# Designing a minibinder against a Hormoscilla DUF4089 protein

The target is a DUF4089 domain-containing protein from Hormoscilla sp. GUM202, possibly just one domain of it: MNPENLAQIKTYALGIAALLYEEAQGTVPEQLKTLSGLEATVRGQLLQYVSPEIALFLSKAPVAPPQGEPEF

The starting binder has 87 residues: SDEDEILADLKDEFYDYVDDMGFSEETSETLKDVADAAETLDAAQMIIFAPIAYILDAYLNGEDEDDEEAEEIIAEIAEAALEKIKS

Backbone model:
Amino acid sequence: MNPENLAQIKTYALGIAALLYEEAQGTVPEQLKTLSGLEATVRGQLLQYVSPEIALFLSKAPVAPPQGEPEF
Amino acid sequence: SDEDEILADLKDEFYDYVDDMGFSEETSETLKDVADAAETLDAAQMIIFAPIAYILDAYLNGEDEDDEEAEEIIAEIAEAALEKIKS
Repeated sequence: MNPENLAQIKTYALGIAALLYEEAQGTVPEQLKTLSGLEATVRGQLLQYVSPEIALFLSKAPVAPPQGEPEF
Repeated sequence: SDEDEILADLKDEFYDYVDDMGFSEETSETLKDVADAAETLDAAQMIIFAPIAYILDAYLNGEDEDDEEAEEIIAEIAEAALEKIKS
């Protein structure tokens, strides 16, 4: 793995996780009180919001990522 | 008081989750130490959420993530989540 790419991947992964967490905390806070609820919430979010975007990228031309916040 | 109980239970469940994953001793210790650094329920939830999201994404893609490089990424994501919360 290219070290520079790995560093960017970690940054994006944290950004995605933070957005998914804020959404879950705002909509299903009870699910986050147990590990099984947290895992089920993350699984559903990944399948609904993240995996389709990866599939879209793999089947079509890449879309330039939007400018994110300067830090998380 | 209820949050303190929920926090303790959540950390205990995370310990079991980490042990069941079959990570190296070094990775397991890092994940547990990072989770222990969380002093509030919200902080612990955020710190646990990030590495679990990465693990589940790899699993859903059908990858065998028992290699050493994947374990390092998981641990580093948890450490970075702790750093973000502290800053």

The site is a largely helical surface running from target Lys10 to Leu47, with nonpolar side chains interspersed with charged ones. The binder meets it with helices 1, 3 and 4. All structures and outcomes here are computed, so any verdict on binding comes from scoring a predicted interface and has not been measured. Every substitution is in the binder, and each round is compared with the running best.

## Around target Leu35 and Leu38

Round 1 is Leu10Ile + Lys84Phe. Binder Leu10 rests against target Thr34 and Leu35, while Lys84 has no lasting contact. The pair is disfavored by the calculation, which finds no reliable placement for the binder. A β-branched side chain may fit poorly at position 10, but the exposed phenylalanine could also be responsible.

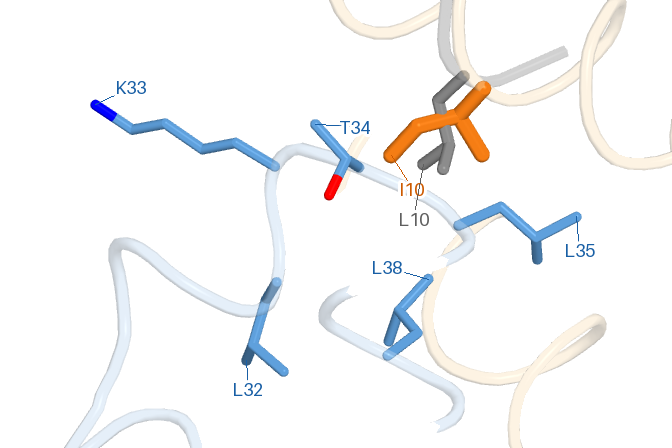
Leu10Ile near target Thr34 and Leu35, with the old side chain in gray, the new one in orange and target residues in blue. Throughout, dashed lines are the polar contacts of just the one model drawn; some don't hold up in repeat predictions, and the text doesn't count them.

Round 2, Phe49Asn, replaces a ring nestled among target Leu20, Tyr21, Leu32, Leu38 and Val42. It ranks lower, and the complex can no longer be modelled with confidence. A small polar amide probably cannot fill this greasy pocket.

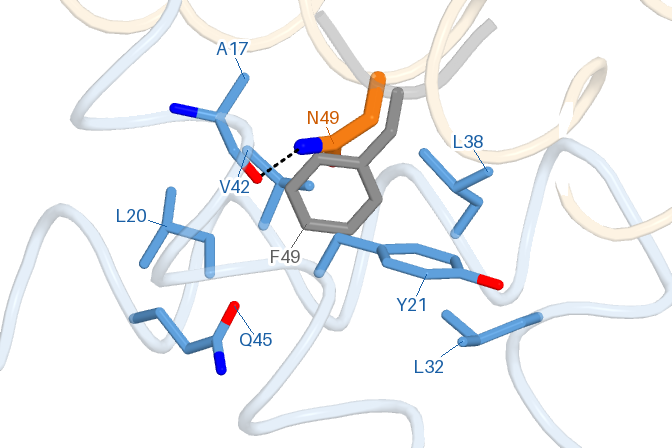
Phe49Asn among target Leu20, Tyr21, Leu32, Leu38 and Val42.

Round 3, Ile52Val, shortens a side chain touching target Leu35 and Leu38. The ranking is essentially unchanged, so Ile52 stays. Valine keeps only Leu38, and a few contacts elsewhere disappear, suggesting some slack in this part of the interface.

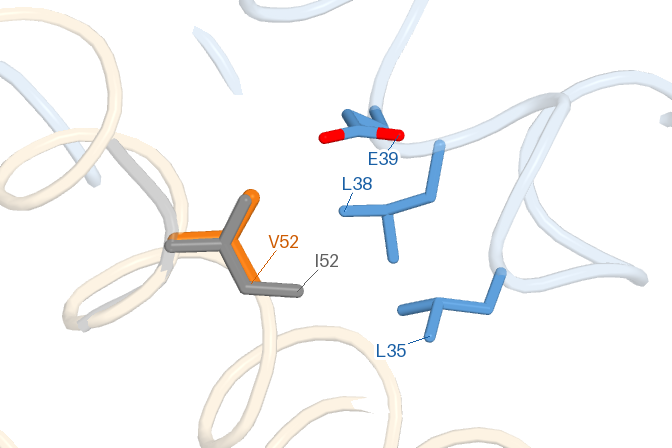
Ile52Val beside target Leu35, Leu38 and Glu39.

Round 4 is Phe49Leu + Ile52Lys, changing both the pocket ring and its neighbor on target Leu35 and Leu38. The design is inferior by the score and has no dependable binding mode. Leucine may underfill the pocket, or lysine may bring charge too close to the target's leucines.

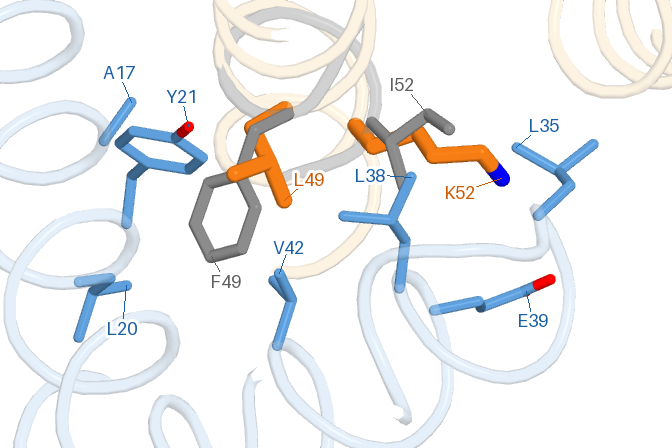
Phe49Leu + Ile52Lys facing target Leu20, Tyr21, Leu35, Leu38 and Val42.

## Helix 3 and target Val42

Round 5 is Ala53Val, where the alanine only grazes target Val42 and Leu46. The modelled interaction gets much stronger, and this becomes the running best. Val53 sits against target Leu20 and Val42, apparently filling space that a methyl group leaves empty. Other contacts shift too: binder Tyr17 reaches target Glu39, binder Met46 meets target Ala18, and binder Ile52 trades target Leu35 for Val42.

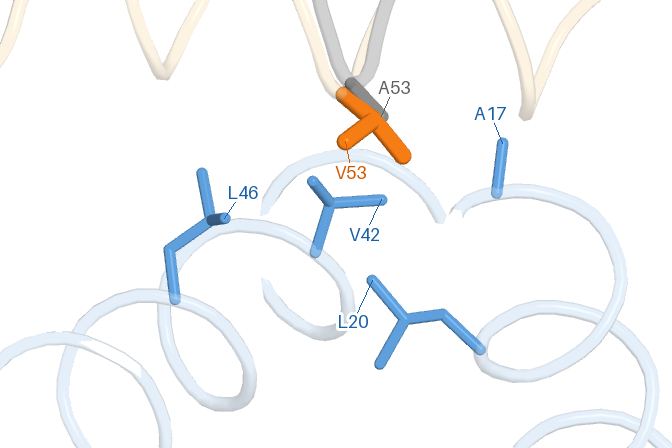
Ala53Val near target Ala17, Leu20, Val42 and Leu46.

Round 6 tries Phe49His + Leu56Glu. Phe49 fills its pocket, now including target Ala24, and Leu56 lies across target Glu39, Val42 and Arg43. Together they are predicted to diminish binding sharply. His49 gains target Ala17 but loses Ala24 and Leu32. Glu56 forms a salt bridge with target Arg43, yet sits near the like charge of Glu39. A more polar ring in the pocket and charge repulsion are both plausible costs.

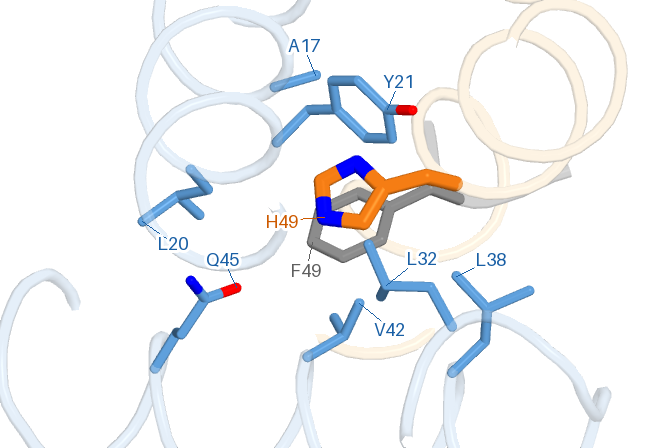
Phe49His among target Ala17, Leu20, Tyr21, Leu32, Leu38 and Val42.

## The flanking contacts

In round 7, Ile6Tyr + Glu76Leu, the old residues each touch a target lysine: Ile6 leans on Lys33, and Glu76 forms a salt bridge with Lys10. This design ranks lower. Tyr6 retains its contact, whereas Leu76 hardly reaches Lys10. The missing charge pair is the likelier cause, though neither substitution is tested alone.

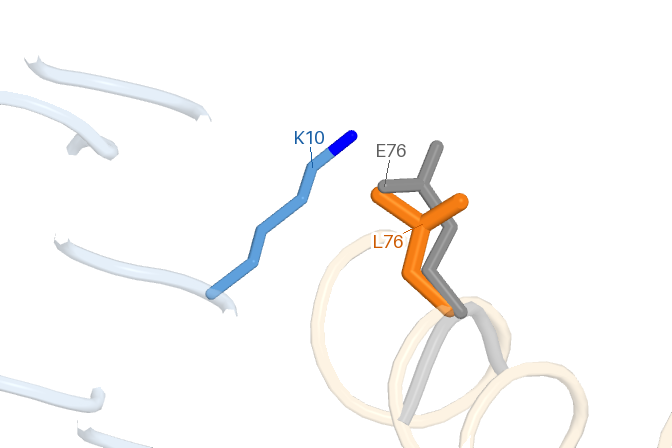
Glu76Leu beside target Lys10, with the old binder superimposed on the new pose.

Round 8 combines Met46Gln + Tyr59Lys + Ala81Met. Met46 contacts target Ala18 and Tyr21, while Tyr59 brushes target Arg43 and Ala81 brushes target Leu14. The calculation favors the trio, and all three carry forward. Met81 extends over target Leu14 and Ala18, Gln46 stays on target Tyr21, and Lys59 makes no persistent contact. Binder Asp42 also gains a hydrogen bond to Tyr21. Better nonpolar coverage by methionine is a reasonable explanation, but the credit cannot be divided.

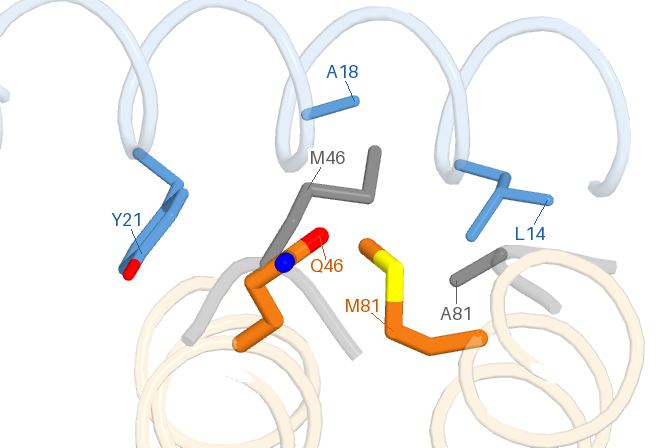
Met46Gln + Ala81Met around target Leu14, Ala18 and Tyr21.

Round 9 is Glu13Ala + Asp57Ala. Binder Glu13 touches target Leu35 and hydrogen-bonds to its backbone, while Asp57 skims target Leu46. The modelled interaction weakens. Ala13 still touches Leu35 but cannot make that bond, and Ala57 remains marginal. Binder Tyr54 also loses its hydrogen bond to the backbone of target Ala13, so lost polar anchoring may explain the drop.

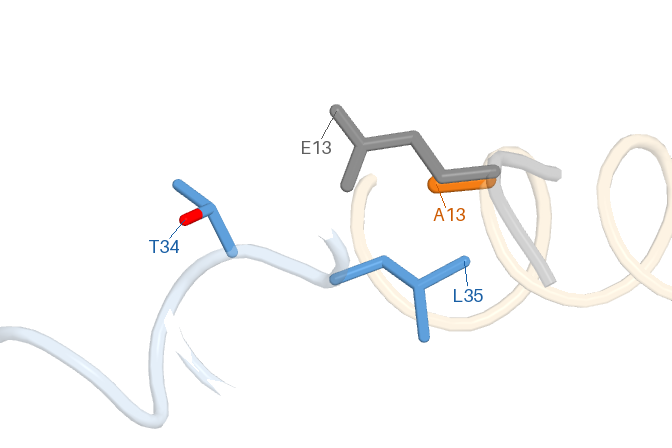
Glu13Ala next to target Thr34 and Leu35.

## The face around target Ala13

Round 10 brings Val53Tyr + Glu76Ser + Ala80Asp. Val53 contacts target Leu20 and Val42, Glu76 pairs with target Lys10, and Ala80 touches target Leu14. The result is far inferior by the score. Tyr53 spreads onto target Ala13, Ile16, Ala17 and Leu46 as well, Ser76 hydrogen-bonds to Lys10, and Asp80 takes over the salt bridge but leaves Leu14. Meanwhile, binder Tyr54, Ile77 and Met81 each lose a contact. The large ring may be wedging the helices apart, although the other substitutions could contribute.

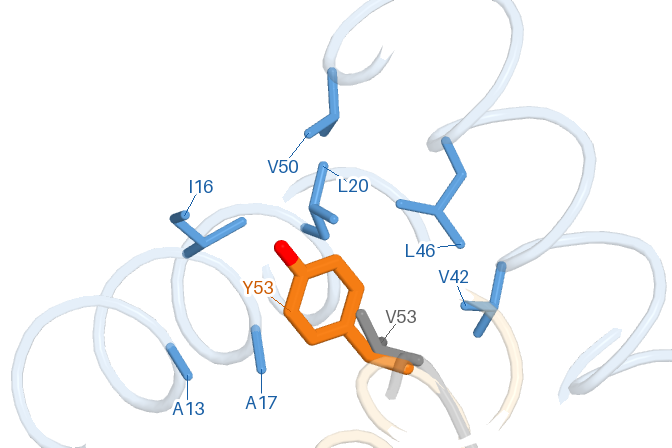
Val53Tyr amid target Ala13, Ile16, Ala17, Leu20, Val42 and Leu46.

Round 11 is Ile6Glu + Gln46Met + Tyr54Val. Ile6 touches target Lys33, Gln46 touches target Tyr21, and Tyr54 lies on target Ala13, hydrogen-bonding to its backbone. The calculation strongly disfavors this set. Glu6 forms no salt bridge and scarcely meets Lys33, Met46 keeps Tyr21, and Val54 drops out of the interface. Binder Asp42 loses its bond to Tyr21 too. Removing the tyrosine's anchor is a likely contributor.

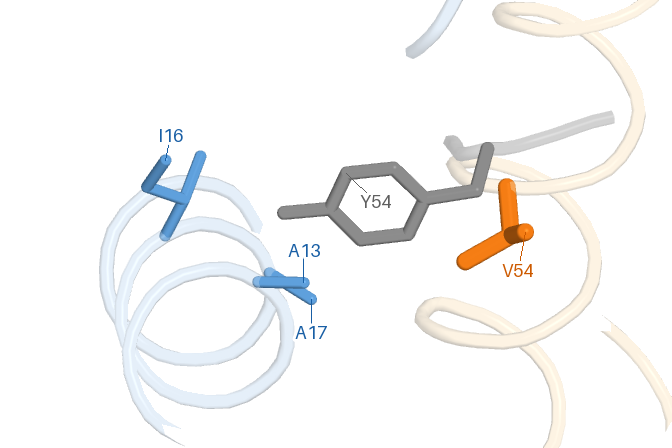
Tyr54Val opposite target Ala13, Ile16 and Ala17.

## Helix 1 and the neighboring edge of helix 3

Round 12 tests Leu10Phe + Tyr17Leu. Leu10 sits on target Thr34 and Leu35, and Tyr17 contacts target Leu35 and Glu39, with a hydrogen bond to the latter. The design ranks much lower, with no trustworthy docked arrangement. Phenylalanine may crowd the target near Thr34, and leucine cannot supply the bond to Glu39.

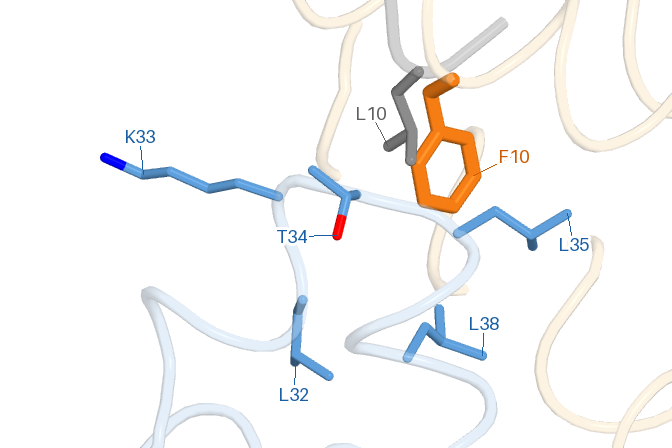
Leu10Phe near target Leu32, Lys33, Thr34, Leu35 and Leu38.

Round 13, Ile52Leu, reshapes a side chain that now touches target Leu38, Glu39 and Val42. The calculation shows no clear preference, and the running best stays. Leu52 keeps only Leu38, which binder Leu10 now also reaches, while binder Tyr17 lets go of Glu39. As with valine earlier, a similar aliphatic group seems sufficient here.

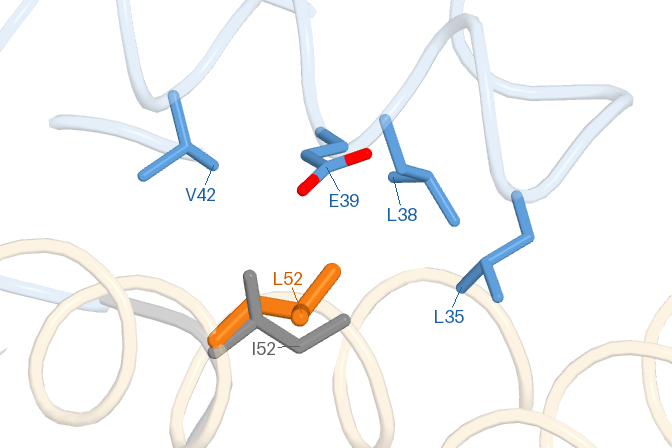
Ile52Leu beside target Leu35, Leu38, Glu39 and Val42.

## Position 54 and the target backbone

Round 14 is Tyr54Trp, enlarging the ring that touches and hydrogen-bonds to target Ala13. It is predicted to diminish binding. Trp54 preserves both interactions and adds target Ile16, so the local contacts do not explain the result. Binder Gln45 does lose a hydrogen bond to target Tyr21, which may reflect a shift caused by the bulkier ring.

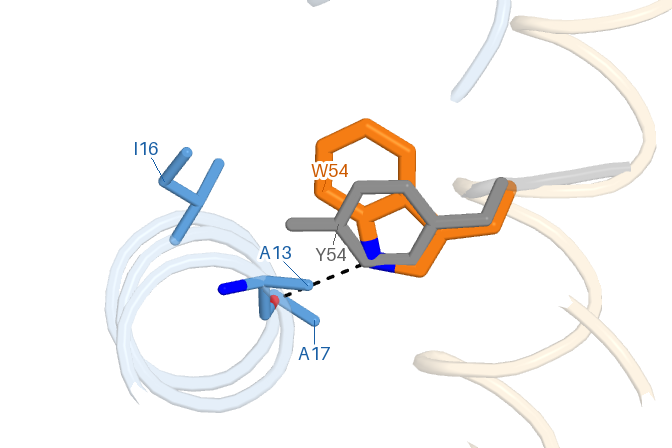
Tyr54Trp against target Ala13, Ile16 and Ala17.

Round 15 pairs Tyr54Phe + Asn61Leu. Tyr54 has the same hold on target Ala13, and Asn61 has no stable partner on the target. The modelled interaction gets weaker. Phe54 still touches Ala13 but lacks the hydroxyl for the backbone bond, and Leu61 stays clear of the target. The bond probably matters, though tryptophan shows that keeping it is not enough.

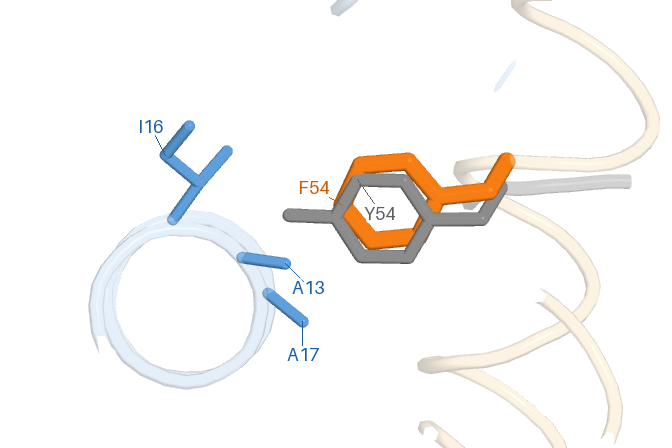
Tyr54Phe near target Ala13, Ile16 and Ala17.

## Helices 3 and 4 along the nonpolar face

Round 16 is Ile73Leu + Ile77Val. Ile73 lightly touches target Lys10, and Ile77 contacts target Ala13 and Leu14. The pair is predicted to boost binding and becomes the running best. Leu73 skims Lys10 and Ala13, Val77 keeps Leu14, and binder Glu72 gains a salt bridge to Lys10. The two changes may let helix 4 settle where that charge pair can form.

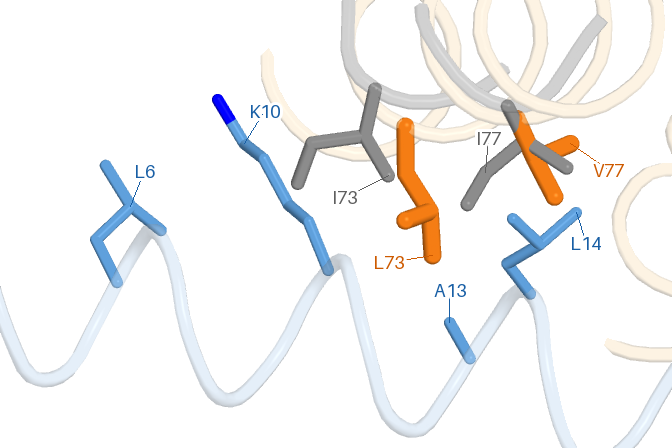
Ile73Leu + Ile77Val facing target Leu6, Lys10, Ala13 and Leu14.

Round 17 tries Ile52Leu + Leu56Glu + Asp57Ala. Ile52 touches target Leu38, Glu39 and Val42, Leu56 spans target Glu39, Val42 and Arg43, and Asp57 grazes target Leu46. The combination is inferior by the score. Leu52 loses Val42, Ala57 changes little, and Glu56 again pairs with Arg43 while crowding the negative Glu39. The bonds from binder Tyr17 to Glu39 and binder Glu72 to target Lys10 vanish. Since Ile52Leu alone is neutral, Glu56 is the leading suspect, though Ala57 is not cleared.

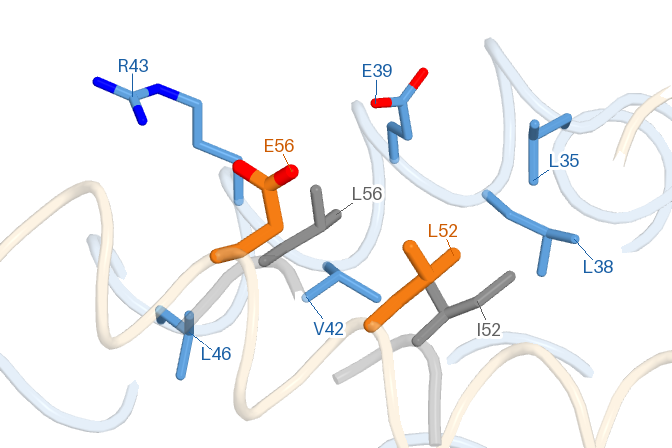
Ile52Leu + Leu56Glu near target Leu38, Glu39, Val42 and Arg43.

Round 18, Val53Ala + Val77Ile + Met81Ala, restores three starting residues. Val53 contacts target Leu20 and Val42, Val77 contacts target Leu14, and Met81 covers target Leu14 and Ala18. This ranks far lower. All three replacements make only glancing contact, and the salt bridge from binder Glu72 is lost. Reopening the space at position 53 probably accounts for part of the fall, given round 5.

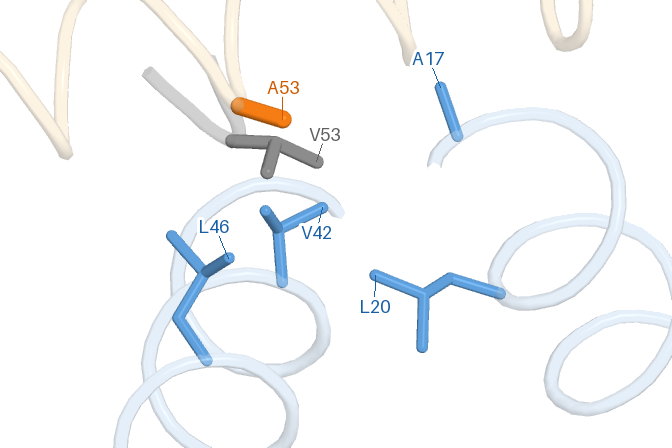
Val53Ala near target Ala17, Leu20, Val42 and Leu46.

## The whole interface

The best design comes from round 16 and carries Met46Gln + Ala53Val + Tyr59Lys + Ile73Leu + Ile77Val + Ala81Met. It ranks far above the start, and its interface is confidently predicted.

Its sequence is: SDEDEILADLKDEFYDYVDDMGFSEETSETLKDVADAAETLDAAQQIIFAPIVYILDAKLNGEDEDDEEAEELIAEVAEAMLEKIKS

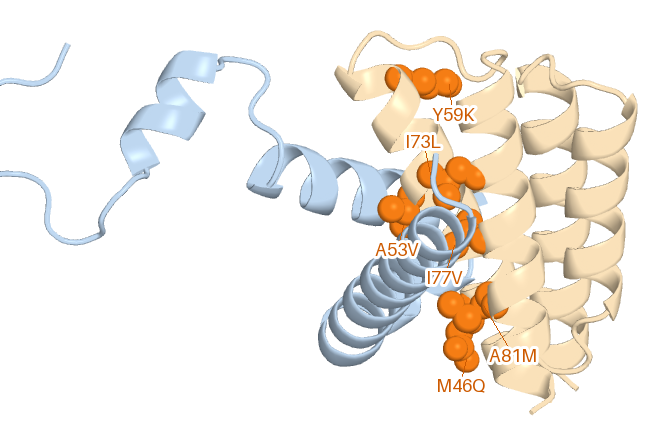
The final complex, with the target in pale blue, the binder in pale orange and side chains that differ from the start as orange spheres.

The predictions favor a closely fitted nonpolar core on binder helix 3. Keep Phe49 in the pocket lined by target Leu20, Tyr21, Leu32, Leu38 and Val42, and use a compact valine at 53, the only gain traced to a single substitution. Position 52 accepts isoleucine, valine or leucine, while Leu56 suits the stretch between target Glu39 and Arg43. At 54, tyrosine is preferred, probably for its size and its bond to the backbone of target Ala13.

On the flanks, with less certainty because these substitutions come in groups, the predictions favor binder Leu10, Glu13 and Tyr17 around target Leu35. They also favor binder Val77, Ala80 and Met81 over target Leu14, and binder Glu72 and Glu76 facing target Lys10.

The calculations argue against polar residues at 49, probably against an acid at 56, and against bulk added merely for more contact. Designs with Tyr53 or Trp54 reach more of the target at those positions and still rank lower.